Mutations in an antibody Fv directed at a Skeletonema marinoi DUF6824 protein

An exposed glutamate, at the point where a helix gives way to a loop, marks this site on the DUF6824 domain-containing protein of Skeletonema marinoi. An aspartate-bearing loop lies to one side and a pair of helices to the other. Nothing here comes from an experiment, as all structures and effects on binding are computed.

Target sequence: MPPPTPIHPPFDNTVDVILRGESGYNVQRSAGNVTFRDVCITLRTSVKAKRLNEDKKKKMCREVMKAITCEGGRFVEYNGTNYVELLDDVALPIIFNQED

Starting Fv: VH: EVQLQESGPSLVKPSQTLSLTCSVTGDSETSHYWSWIRKFPGNKLEYMGYITGGGRTNYHPSLKSRISITRDTSKNQHYLQLSSVTTEDTATYYCANPSLDYWGEGTLVTVSA VL: DIVLTQSPATLSVTPGDSVSLSCRASQSVDFLLHWYQQKSHESPRLLIKYAGQLHSGIPSRFSGSGSGTDFTLSINSVETEDFGMYFCQQMYDRPKTFGGGTKLEIK

The two are predicted to dock like this:
């Protein structure tokens, strides 16, 4: 099994979002994670109904991902050594669970 | 408080390169991404491009052949270069991070023979 | 490029009036639209993030609504300090684009 490939270009905390892993970055202050949380809060506060069906929630998560990727950001995890990009099929479920 | 200040010549001749500096105070310029935005006569705004804290750039496709955004972290500055200018490049140029509401004061650059 | 069409181009009102400014996108931008104000001889400032989130320090008489292609900025009881230009901006797709602006002026 090949080792995970570190992201390229290298991790950039001003636009990239750390979804998993204990990194050395303060995610409360890293601009990428701040933007991610701001978008998530905006979506949560804009919902008139308290519950969303699964399809609408998935749509919201894709909108969150679009807000980050439009700025050139990526969703990543820190594996203890490297930052590795999370592809959409891995990142979306993680974001989906956080939107709960 | 983060402050941004644009500087550079106010008059540029056609076919020359427009060069502007954005000086950042109150934070490291590597703490955020930074954009260049220009406002044409007639109040039309154009998002020209940005540079991230890690040095990645993204440019408006219509400008991609003429634009360069670079940085000098030791001076806490980033720069705009726009080559082969015409009178249609006359505008007020802002360095900014609009989503965080950080804007420079803007500098008018006139392109005239 | 995503085109943002703002209407009306100019809106003349008396202080105390309530107004609505329209921004219409050429394709869906979901909720990824910001509103900015720019007064004469000033830099723009952020009013509304992501269609409806009031930016810190902006008076509550400002509000935003809409999603997809149709967006509205509302000002309840316009004050004299509110006159100036208003721009919408989408960040759904590159290149990011601004609307053509609405000038809010005193009647």
């Amino acid at each position: 099994m090949p080792p995970p490939t570190p992201i390229h270009p290298p991790f950039d905390n001003t636009v990239d979002v750390i979804l998993r892993g204990e990194s050395g970055y303060n995610v409360q202050r890293s601009a990428g994670n701040v933007t991610f949380r701001d978008v998530c809060i905006t979506l949560r506060t804009s919902v008139k109904a308290k519950r969303l069906n699964e399809d609408k929630k998935k749509k919201m998560c894709r909108e969150v991902m679009k807000a980050i990727t439009c700025e050139g950001g990526r969703f990543v995890e820190y594996n203890g050594t490297n930052y590795v990009e999370l592809l959409d099929d891995v990142a979306l479920p993680i974001i989906f669970n956080q939107e709960d | 408080e983060v402050q941004l200040q644009e500087s550079g010549p106010s008059l540029v001749k056609p076919s020359q390169t427009l060069s502007l500096t954005c000086s950042v105070t109150g934070d490291s310029e590597t703490s955020h991404y930074w954009s260049w935005i220009r406002k044409f006569p007639g109040n039309k705004l154009e998002y020209m491009g940005y540079i991230t804290g890690g040095g990645r750039t993204n440019y408006h496709p219509s400008l991609k052949s003429r634009i360069s955004i670079t940085r000098d972290t030791s001076k806490n500055q980033h720069y705009l270069q726009l080559s082969s200018v015409t009178t249609e490049d006359t505008a007020t140029y802002y360095c900014a991070n609009p989503s965080l509401d950080y804007w420079g004061e803007g500098t008018l650059v006139t392109v005239s023979a | 490029d995503i085109v943002l069409t703002q209407s009306p181009a100019t809106l003349s009102v008396t202080p105390g009036d309530s107004v609505s400014l329209s921004c219409r996108a050429s394709q869906s931008v979901d909720f990824l639209l910001h509103w900015y104000q720019q007064k004469s001889h000033e830099s723009p400032r952020l009013l509304i993030k992501y269609a409806g989130q009031l930016h810190s320090g902006i008076p509550s008489r400002f509000s935003g609504s809409g999603s997809g292609t149709d967006f509205t900025l509302s000002i309840n009881s316009v004050e004299t300090e509110d006159f100036g230009m208003y721009f919408c901006q989408q960040m759904y797709d590159r290149p990011k684009t601004f609307g053509g602006g609405t000038k809010l002026e005193i009647k």

HC and LC mark the antibody's heavy and light chains, numbered sequentially along each; residues without these labels belong to the target. In the starting model, HC Tyr33, HC Tyr50 and LC Lys96 converge on the glutamate, Glu71. HC CDR-H2 meets the loop from Pro9 to Asp16, while LC CDR-L1 and CDR-L2 cover the helices. Each trial is compared with the parent sequence, the best design up to that point.

Trial 1 changes HC glycine 53 to tyrosine, LC leucine 32 to valine and LC tyrosine 50 to glycine. Predicted affinity falls sharply. In the parent, the HC Gly53 backbone hydrogen-bonds to Thr14, LC Leu32 rests on Lys66 and Ala67, and LC Tyr50 covers Val39 and Thr42. The variant has no reliable pose, but crowding at the loop and lost helix packing are plausible causes.

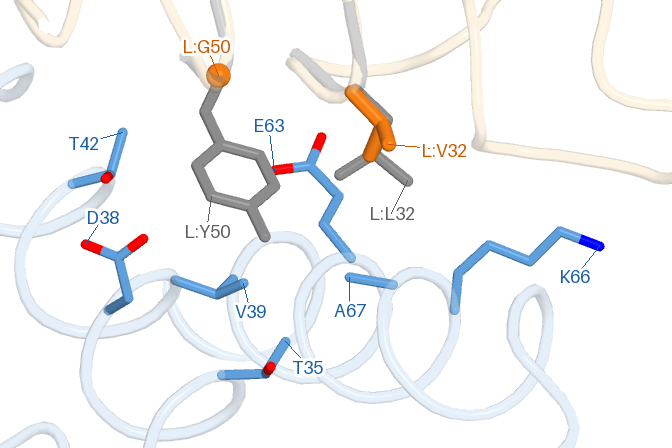
LC tyrosine 50 to glycine and leucine 32 to valine, overlaid on the parent's pose near Val39, Thr42 and Ala67, with old side chains gray, new ones orange and target residues blue. Only one of the repeated predictions is pictured each time, with dashes for its possible hydrogen bonds; the text counts only contacts that most of the models share.

Trial 2 combines HC tyrosine 33 to tryptophan with LC aspartate 30 to valine, phenylalanine 31 to leucine and tyrosine 92 to asparagine. The predicted effect is strongly negative. Tryptophan still packs against Glu71 but loses the hydrogen bond that tyrosine's hydroxyl can supply. The LC gives up a salt bridge to Lys59, packing on Val39 and most of its hold on Lys66.

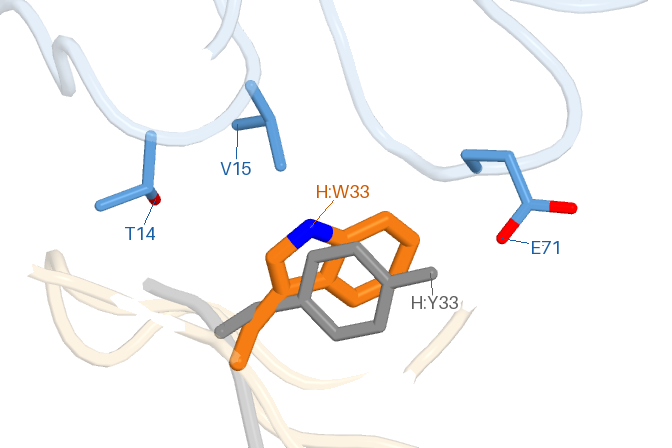
HC tyrosine 33 to tryptophan, with Thr14, Val15 and Glu71.

Trial 3 takes HC tyrosine 33 to phenylalanine, HC tyrosine 50 to leucine, HC threonine 52 to arginine and LC leucine 32 to phenylalanine. This is expected to be a far weaker binder. No dependable complex emerges. The mutations remove three hydroxyls that bonded to Glu71, the Glu71 and Gly72 backbone, and Asp12, which may explain the result.

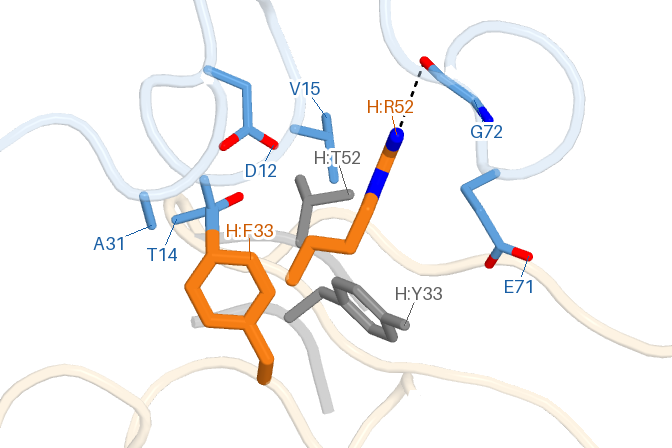
HC tyrosine 33 to phenylalanine and threonine 52 to arginine, near Asp12, Val15 and Glu71.

In trial 4, HC serine 31 to asparagine, histidine 32 to glycine and glycine 53 to leucine are together predicted to weaken binding greatly. The first two positions only graze Thr14 and Ala31 in the parent, whereas the third bonds to Thr14. With the new pose uncertain, distortion of the HC loops is only a conjecture.

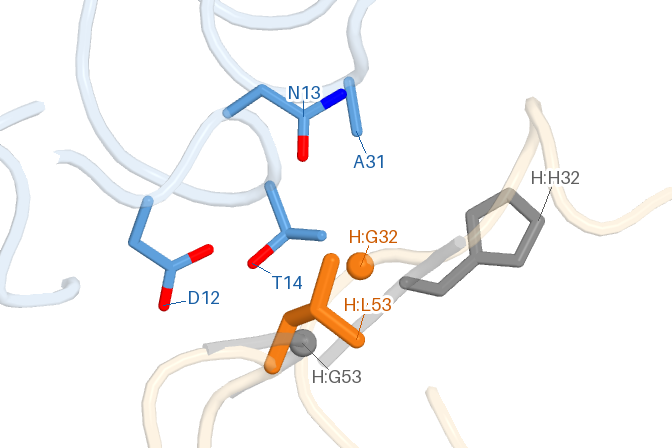
HC glycine 53 to leucine and histidine 32 to glycine, near Asp12, Thr14 and Ala31.

Trial 5 mutates HC tyrosine 50 to phenylalanine, glycine 53 to serine and glycine 54 to leucine. Predicted affinity falls steeply. Without its hydroxyl, HC position 50 cannot bond to the Glu71 and Gly72 backbone. The serine bonds to Asp12 and the leucine packs on Pro10 and Asp12, but these contacts seem a poor exchange for the glycines' backbone bonds to Thr14 and Asp12.

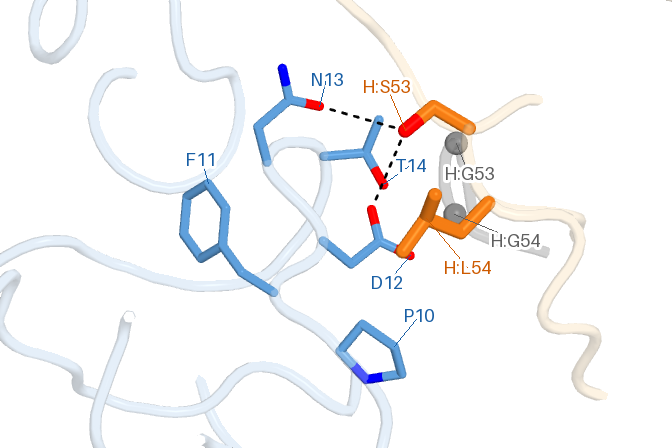
HC glycine 53 to serine and glycine 54 to leucine, beside Pro10, Asp12 and Thr14.

Trial 6 introduces HC arginine 56 to glutamine, LC aspartate 93 to proline and LC arginine 94 to leucine. The set is predicted to diminish binding. Neutral glutamine keeps the arginine's packing on Pro9 but loses its salt bridges to Asp12 and Asp16 and its bond to Gly72. Proline gives up a salt bridge to Lys66, which LC Asp30 takes over, and the leucine only brushes Cys70.

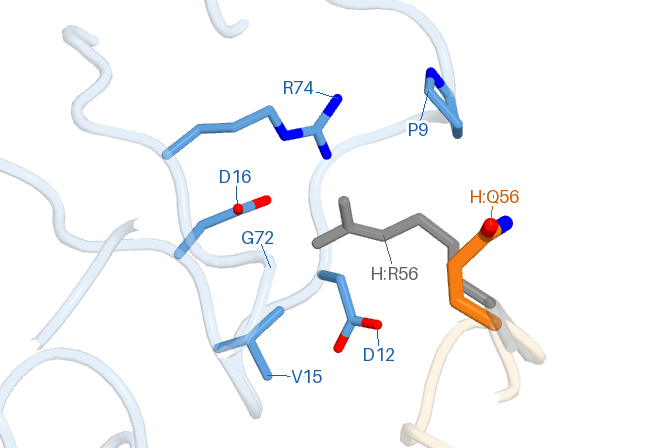
HC arginine 56 to glutamine, with Pro9, Asp12, Asp16 and Gly72.

Trial 7 changes HC serine 31 to aspartate, LC glutamine 53 to lysine and LC methionine 91 to serine. Predicted affinity rises. HC Asp31 turns a glancing contact into a salt bridge with Arg29 and a backbone bond to Ala31. LC Lys53 trades a hydrogen bond to Thr42 for packing there and a salt bridge to Asp38, while LC position 91 stays marginal. The new charge pairs probably outweigh a few contacts lost elsewhere. All three mutations enter the parent sequence.

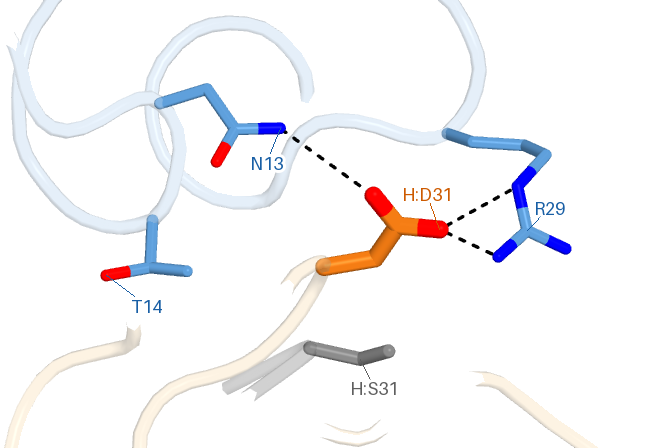
HC serine 31 to aspartate, with Asn13, Thr14 and Arg29.

Trial 8 joins HC serine 28 to alanine, threonine 30 to histidine and glycine 54 to histidine with LC lysine 96 to asparagine. The predicted effect is negative and large. The first two had little contact to lose. More likely causes are HC His54, which packs on Asp12 without the backbone bond, and uncharged LC Asn96, which forfeits the Glu71 salt bridge.

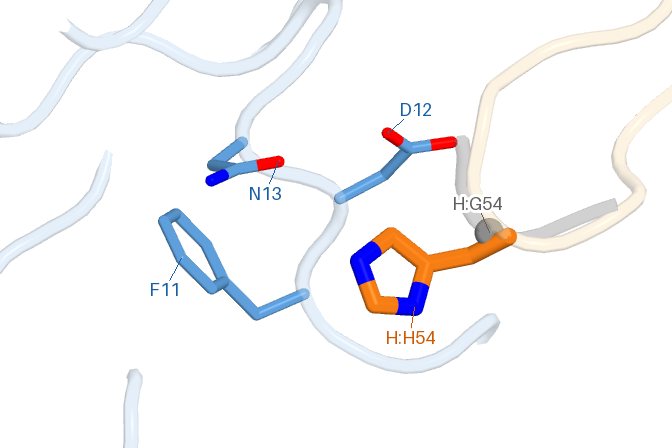
HC glycine 54 to histidine, beside Phe11, Asp12 and Asn13.

With HC glycine 53 to proline, LC phenylalanine 31 to tyrosine and LC leucine 32 to phenylalanine, trial 9 is expected to be a much weaker binder. The model cannot place it with confidence. Proline may distort the turn that meets Thr14, and the larger LC side chains may fit poorly against Val39, Leu43 and Ala67.

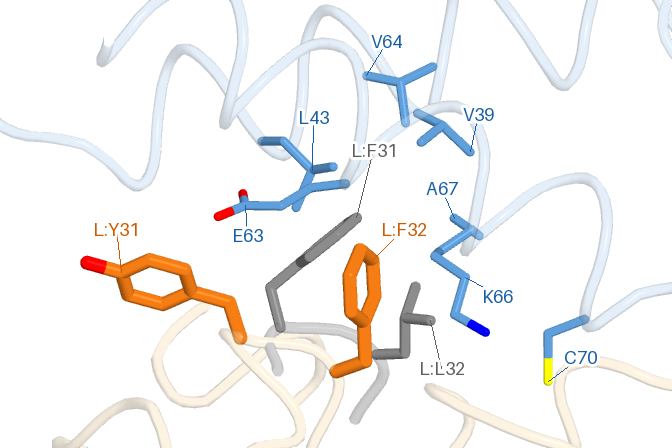
LC leucine 32 to phenylalanine and phenylalanine 31 to tyrosine, near Val39, Leu43, Glu63 and Ala67.

Trial 10 takes HC histidine 32 to glycine, HC threonine 52 to isoleucine, HC glycine 54 to alanine and LC lysine 96 to leucine. These are predicted to weaken binding severely. Again no pose is trustworthy. Nonpolar side chains replace residues that bonded to Asp12 and Glu71, possibly leaving both carboxylates short of partners.

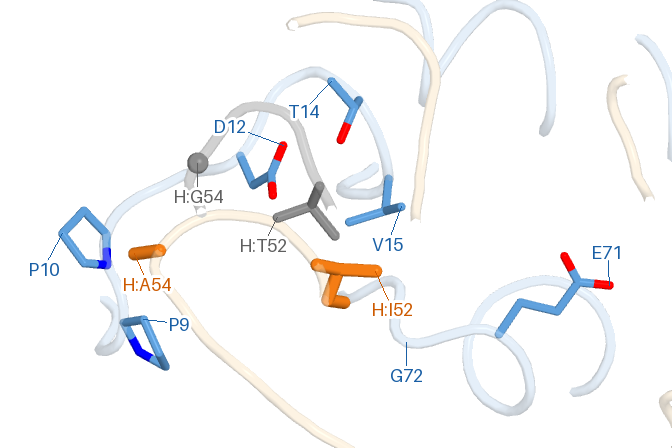
HC threonine 52 to isoleucine and glycine 54 to alanine, near Asp12, Thr14 and Val15.

Trial 11 makes the mutations HC glycine 55 to aspartate, HC arginine 56 to leucine and LC leucine 32 to phenylalanine. Predicted affinity falls. HC Leu56 packs on Gly72 but cannot pair with Asp12 or Asp16, and HC Asp55 adds negative charge near this acidic loop without a lasting contact. LC Phe32 retains the packing on Ala67, so the HC mutations seem the likelier cause.

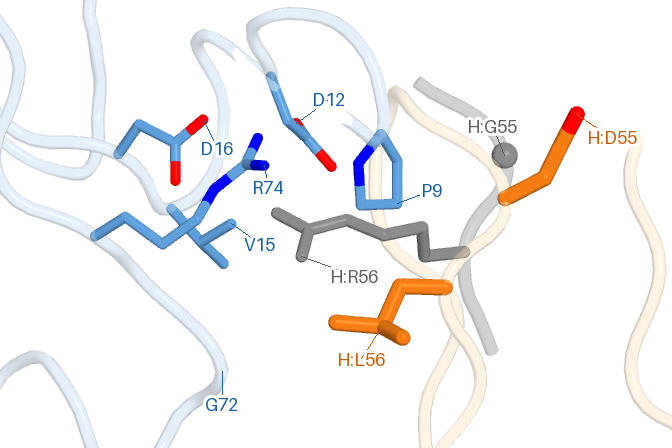
HC arginine 56 to leucine and glycine 55 to aspartate, with Asp12, Asp16 and Gly72.

For trial 12, HC aspartate 27 to threonine, threonine 30 to histidine and glycine 54 to asparagine, the predicted effect is negative. HC Asn54 keeps the backbone bond to Asp12 and adds one to the Phe11 backbone, and HC position 30 remains peripheral. The loss may instead reflect the broken salt bridge from HC Asp27 to Arg29, or strain in the turn.

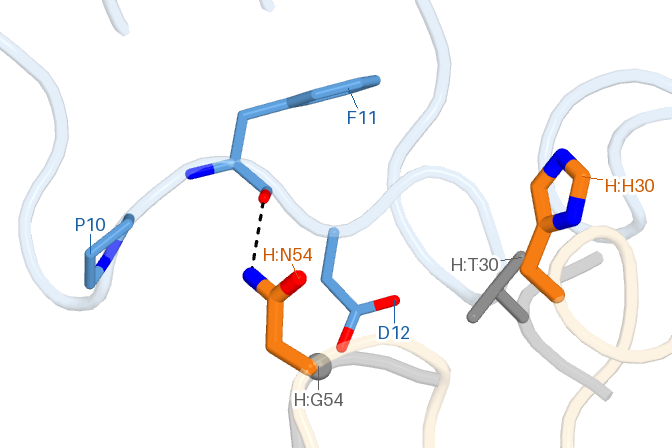
HC glycine 54 to asparagine and threonine 30 to histidine, with Pro10, Phe11 and Asp12.

Trial 13 changes HC aspartate 31 to asparagine, HC glycine 53 to histidine and LC tyrosine 50 to threonine. The combination is predicted to diminish binding drastically. It removes a charge paired with Arg29, adds bulk beside Thr14 and takes the ring off Val39 and Thr42. Without a credible pose, these effects cannot be separated.

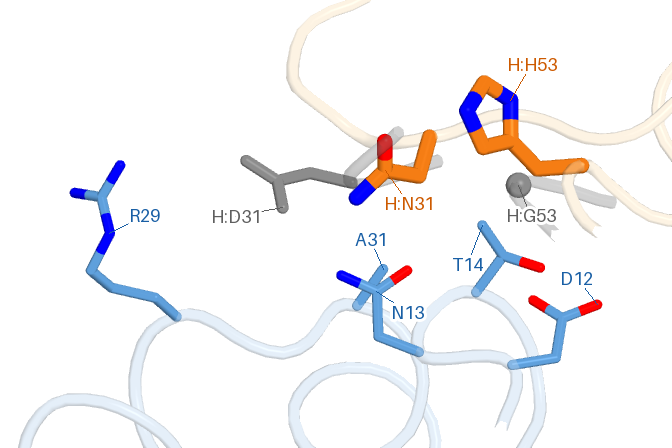
HC aspartate 31 to asparagine and glycine 53 to histidine, near Thr14, Arg29 and Ala31.

Trial 14 mutates HC threonine 30 to valine, aspartate 31 to glutamate, tyrosine 50 to arginine and arginine 56 to threonine. Predicted affinity is essentially unchanged. Glutamate preserves the Arg29 salt bridge, and HC Arg50 preserves the bond to the Glu71 backbone. HC Thr56 loses all the arginine's contacts, perhaps offset by HC Val30 packing on Ala31 and Val34. The parent sequence is retained.

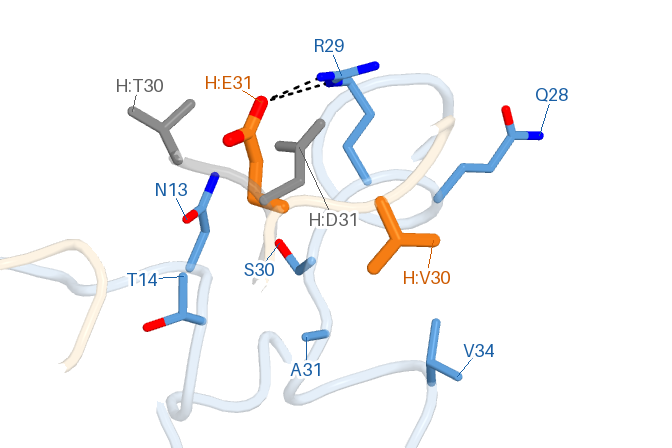
HC aspartate 31 to glutamate and threonine 30 to valine, with Asn13, Arg29, Ala31 and Val34.

Trial 15 combines HC serine 99 to arginine with LC aspartate 30 to glycine, aspartate 93 to glutamate and arginine 94 to leucine. These are predicted to strengthen binding. LC Gly30 removes a negative charge close to Glu63, and LC Leu94 packs on Cys70 in place of a bond to its backbone. LC Glu93 only skims Cys70, and HC Arg99 makes no stable contact. The pose shifts, bringing HC Tyr33 and Tyr50 against Glu71 and moving LC Phe31 off Val39. The same leucine featured in trial 6, so it does not guarantee a gain. All four mutations pass into the parent sequence.

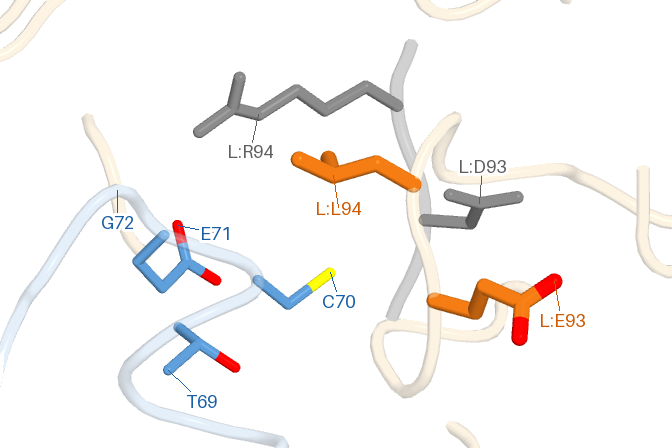
LC arginine 94 to leucine and aspartate 93 to glutamate, beside Cys70, Glu71 and Gly72.

Trial 16 introduces HC threonine 52 to valine and LC phenylalanine 31 to isoleucine, lysine 53 to arginine and tyrosine 92 to aspartate. The predicted effect is neutral. Valine keeps the Val15 packing, but both it and HC Arg56 lose their bonds to Asp12. Isoleucine packs on Leu43 instead of Ser46 and Val47. Salt bridges from LC Arg53 to Asp38 and LC Asp92 to Lys66 appear to compensate, and the parent sequence stands.

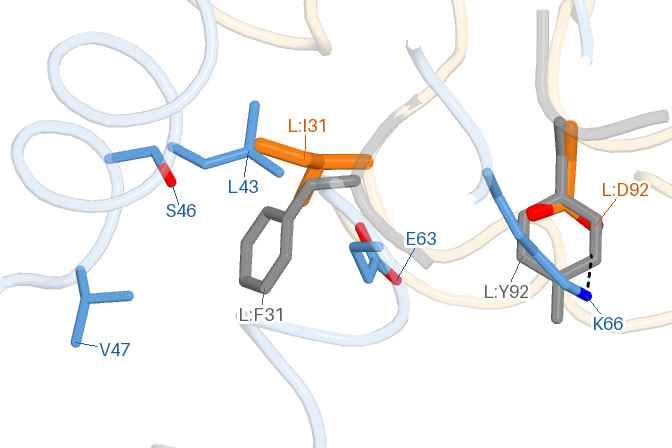
LC phenylalanine 31 to isoleucine and tyrosine 92 to aspartate, with Leu43, Ser46, Val47 and Lys66.

Trial 17 takes HC glycine 55 to lysine, HC arginine 56 to asparagine, LC glycine 30 to leucine and LC tyrosine 92 to phenylalanine. A weaker binder is expected. Asparagine offers one hydrogen bond to Asp12 in place of two salt bridges, and the lysine finds no partner. The pose moves and both HC tyrosines lose their packing on Glu71. New LC packing on Glu63, Lys66 and Cys70 and a salt bridge from HC Arg99 to Glu71 apparently fall short.

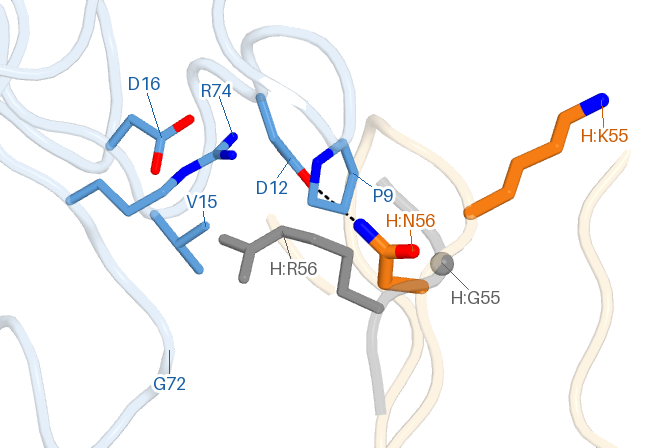
HC arginine 56 to asparagine and glycine 55 to lysine, with Pro9, Asp12 and Asp16.

In trial 18, HC glycine 53 to leucine, HC proline 98 to threonine and LC histidine 55 to phenylalanine are predicted to diminish binding. The latter two make little or no target contact. The leucine packs on Thr14 but loses the backbone bond, while HC Thr52 leaves Val15 and HC Arg56 loses its salt bridge to Asp12, suggesting that the added bulk unseats CDR-H2.

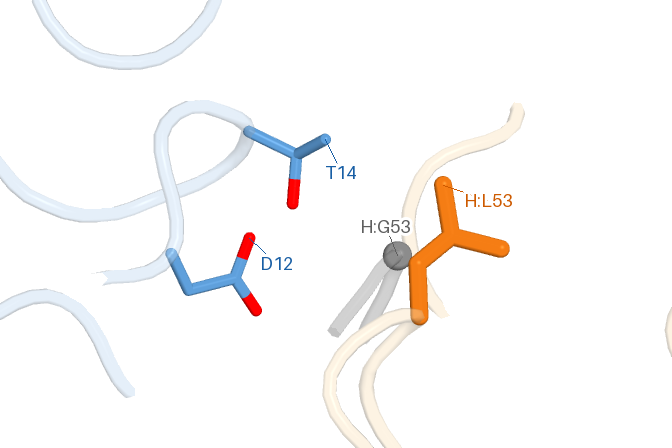
HC glycine 53 to leucine, beside Asp12 and Thr14.

The best design overall is that of trial 15, which also carries the mutations of trial 7. It is expected to be a far stronger binder than the starting Fv, and its interface is modelled with confidence.

Final Fv: VH: EVQLQESGPSLVKPSQTLSLTCSVTGDSETDHYWSWIRKFPGNKLEYMGYITGGGRTNYHPSLKSRISITRDTSKNQHYLQLSSVTTEDTATYYCANPRLDYWGEGTLVTVSA VL: DIVLTQSPATLSVTPGDSVSLSCRASQSVGFLLHWYQQKSHESPRLLIKYAGKLHSGIPSRFSGSGSGTDFTLSINSVETEDFGMYFCQQSYELPKTFGGGTKLEIK

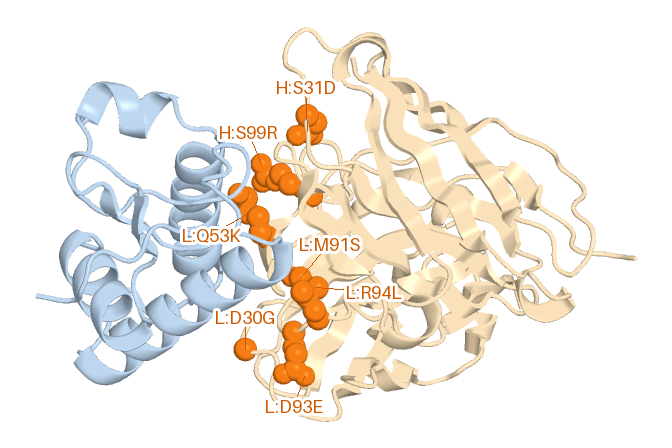
The final complex, with the target pale blue, the binder pale orange and side chains that differ from the start as orange spheres.

Because every trial changes several residues, preferences at single positions remain inferences. Around Glu71, the predictions favor hydrogen-bond donors and positive charge: tyrosine at HC 33, tyrosine or possibly arginine at HC 50, and lysine at LC 96. At the Asp12 loop they favor glycine at HC 53 and 54, a small branched residue at HC 52, and arginine at HC 56, whose loss is tolerated only alongside other changes. The helices suit hydrophobic and aromatic packing from LC Phe31, Leu32, Tyr50 and Leu94. At the rim, an acid at HC 31 and a base at LC 53 complement Arg29 and Asp38, although neither pairing persists among the final model's main contacts. The predictions argue against side chains at HC 53 and 54, stripping the polar groups around Glu71, shrinking LC Tyr50 and, more tentatively, placing negative charge beside Glu63.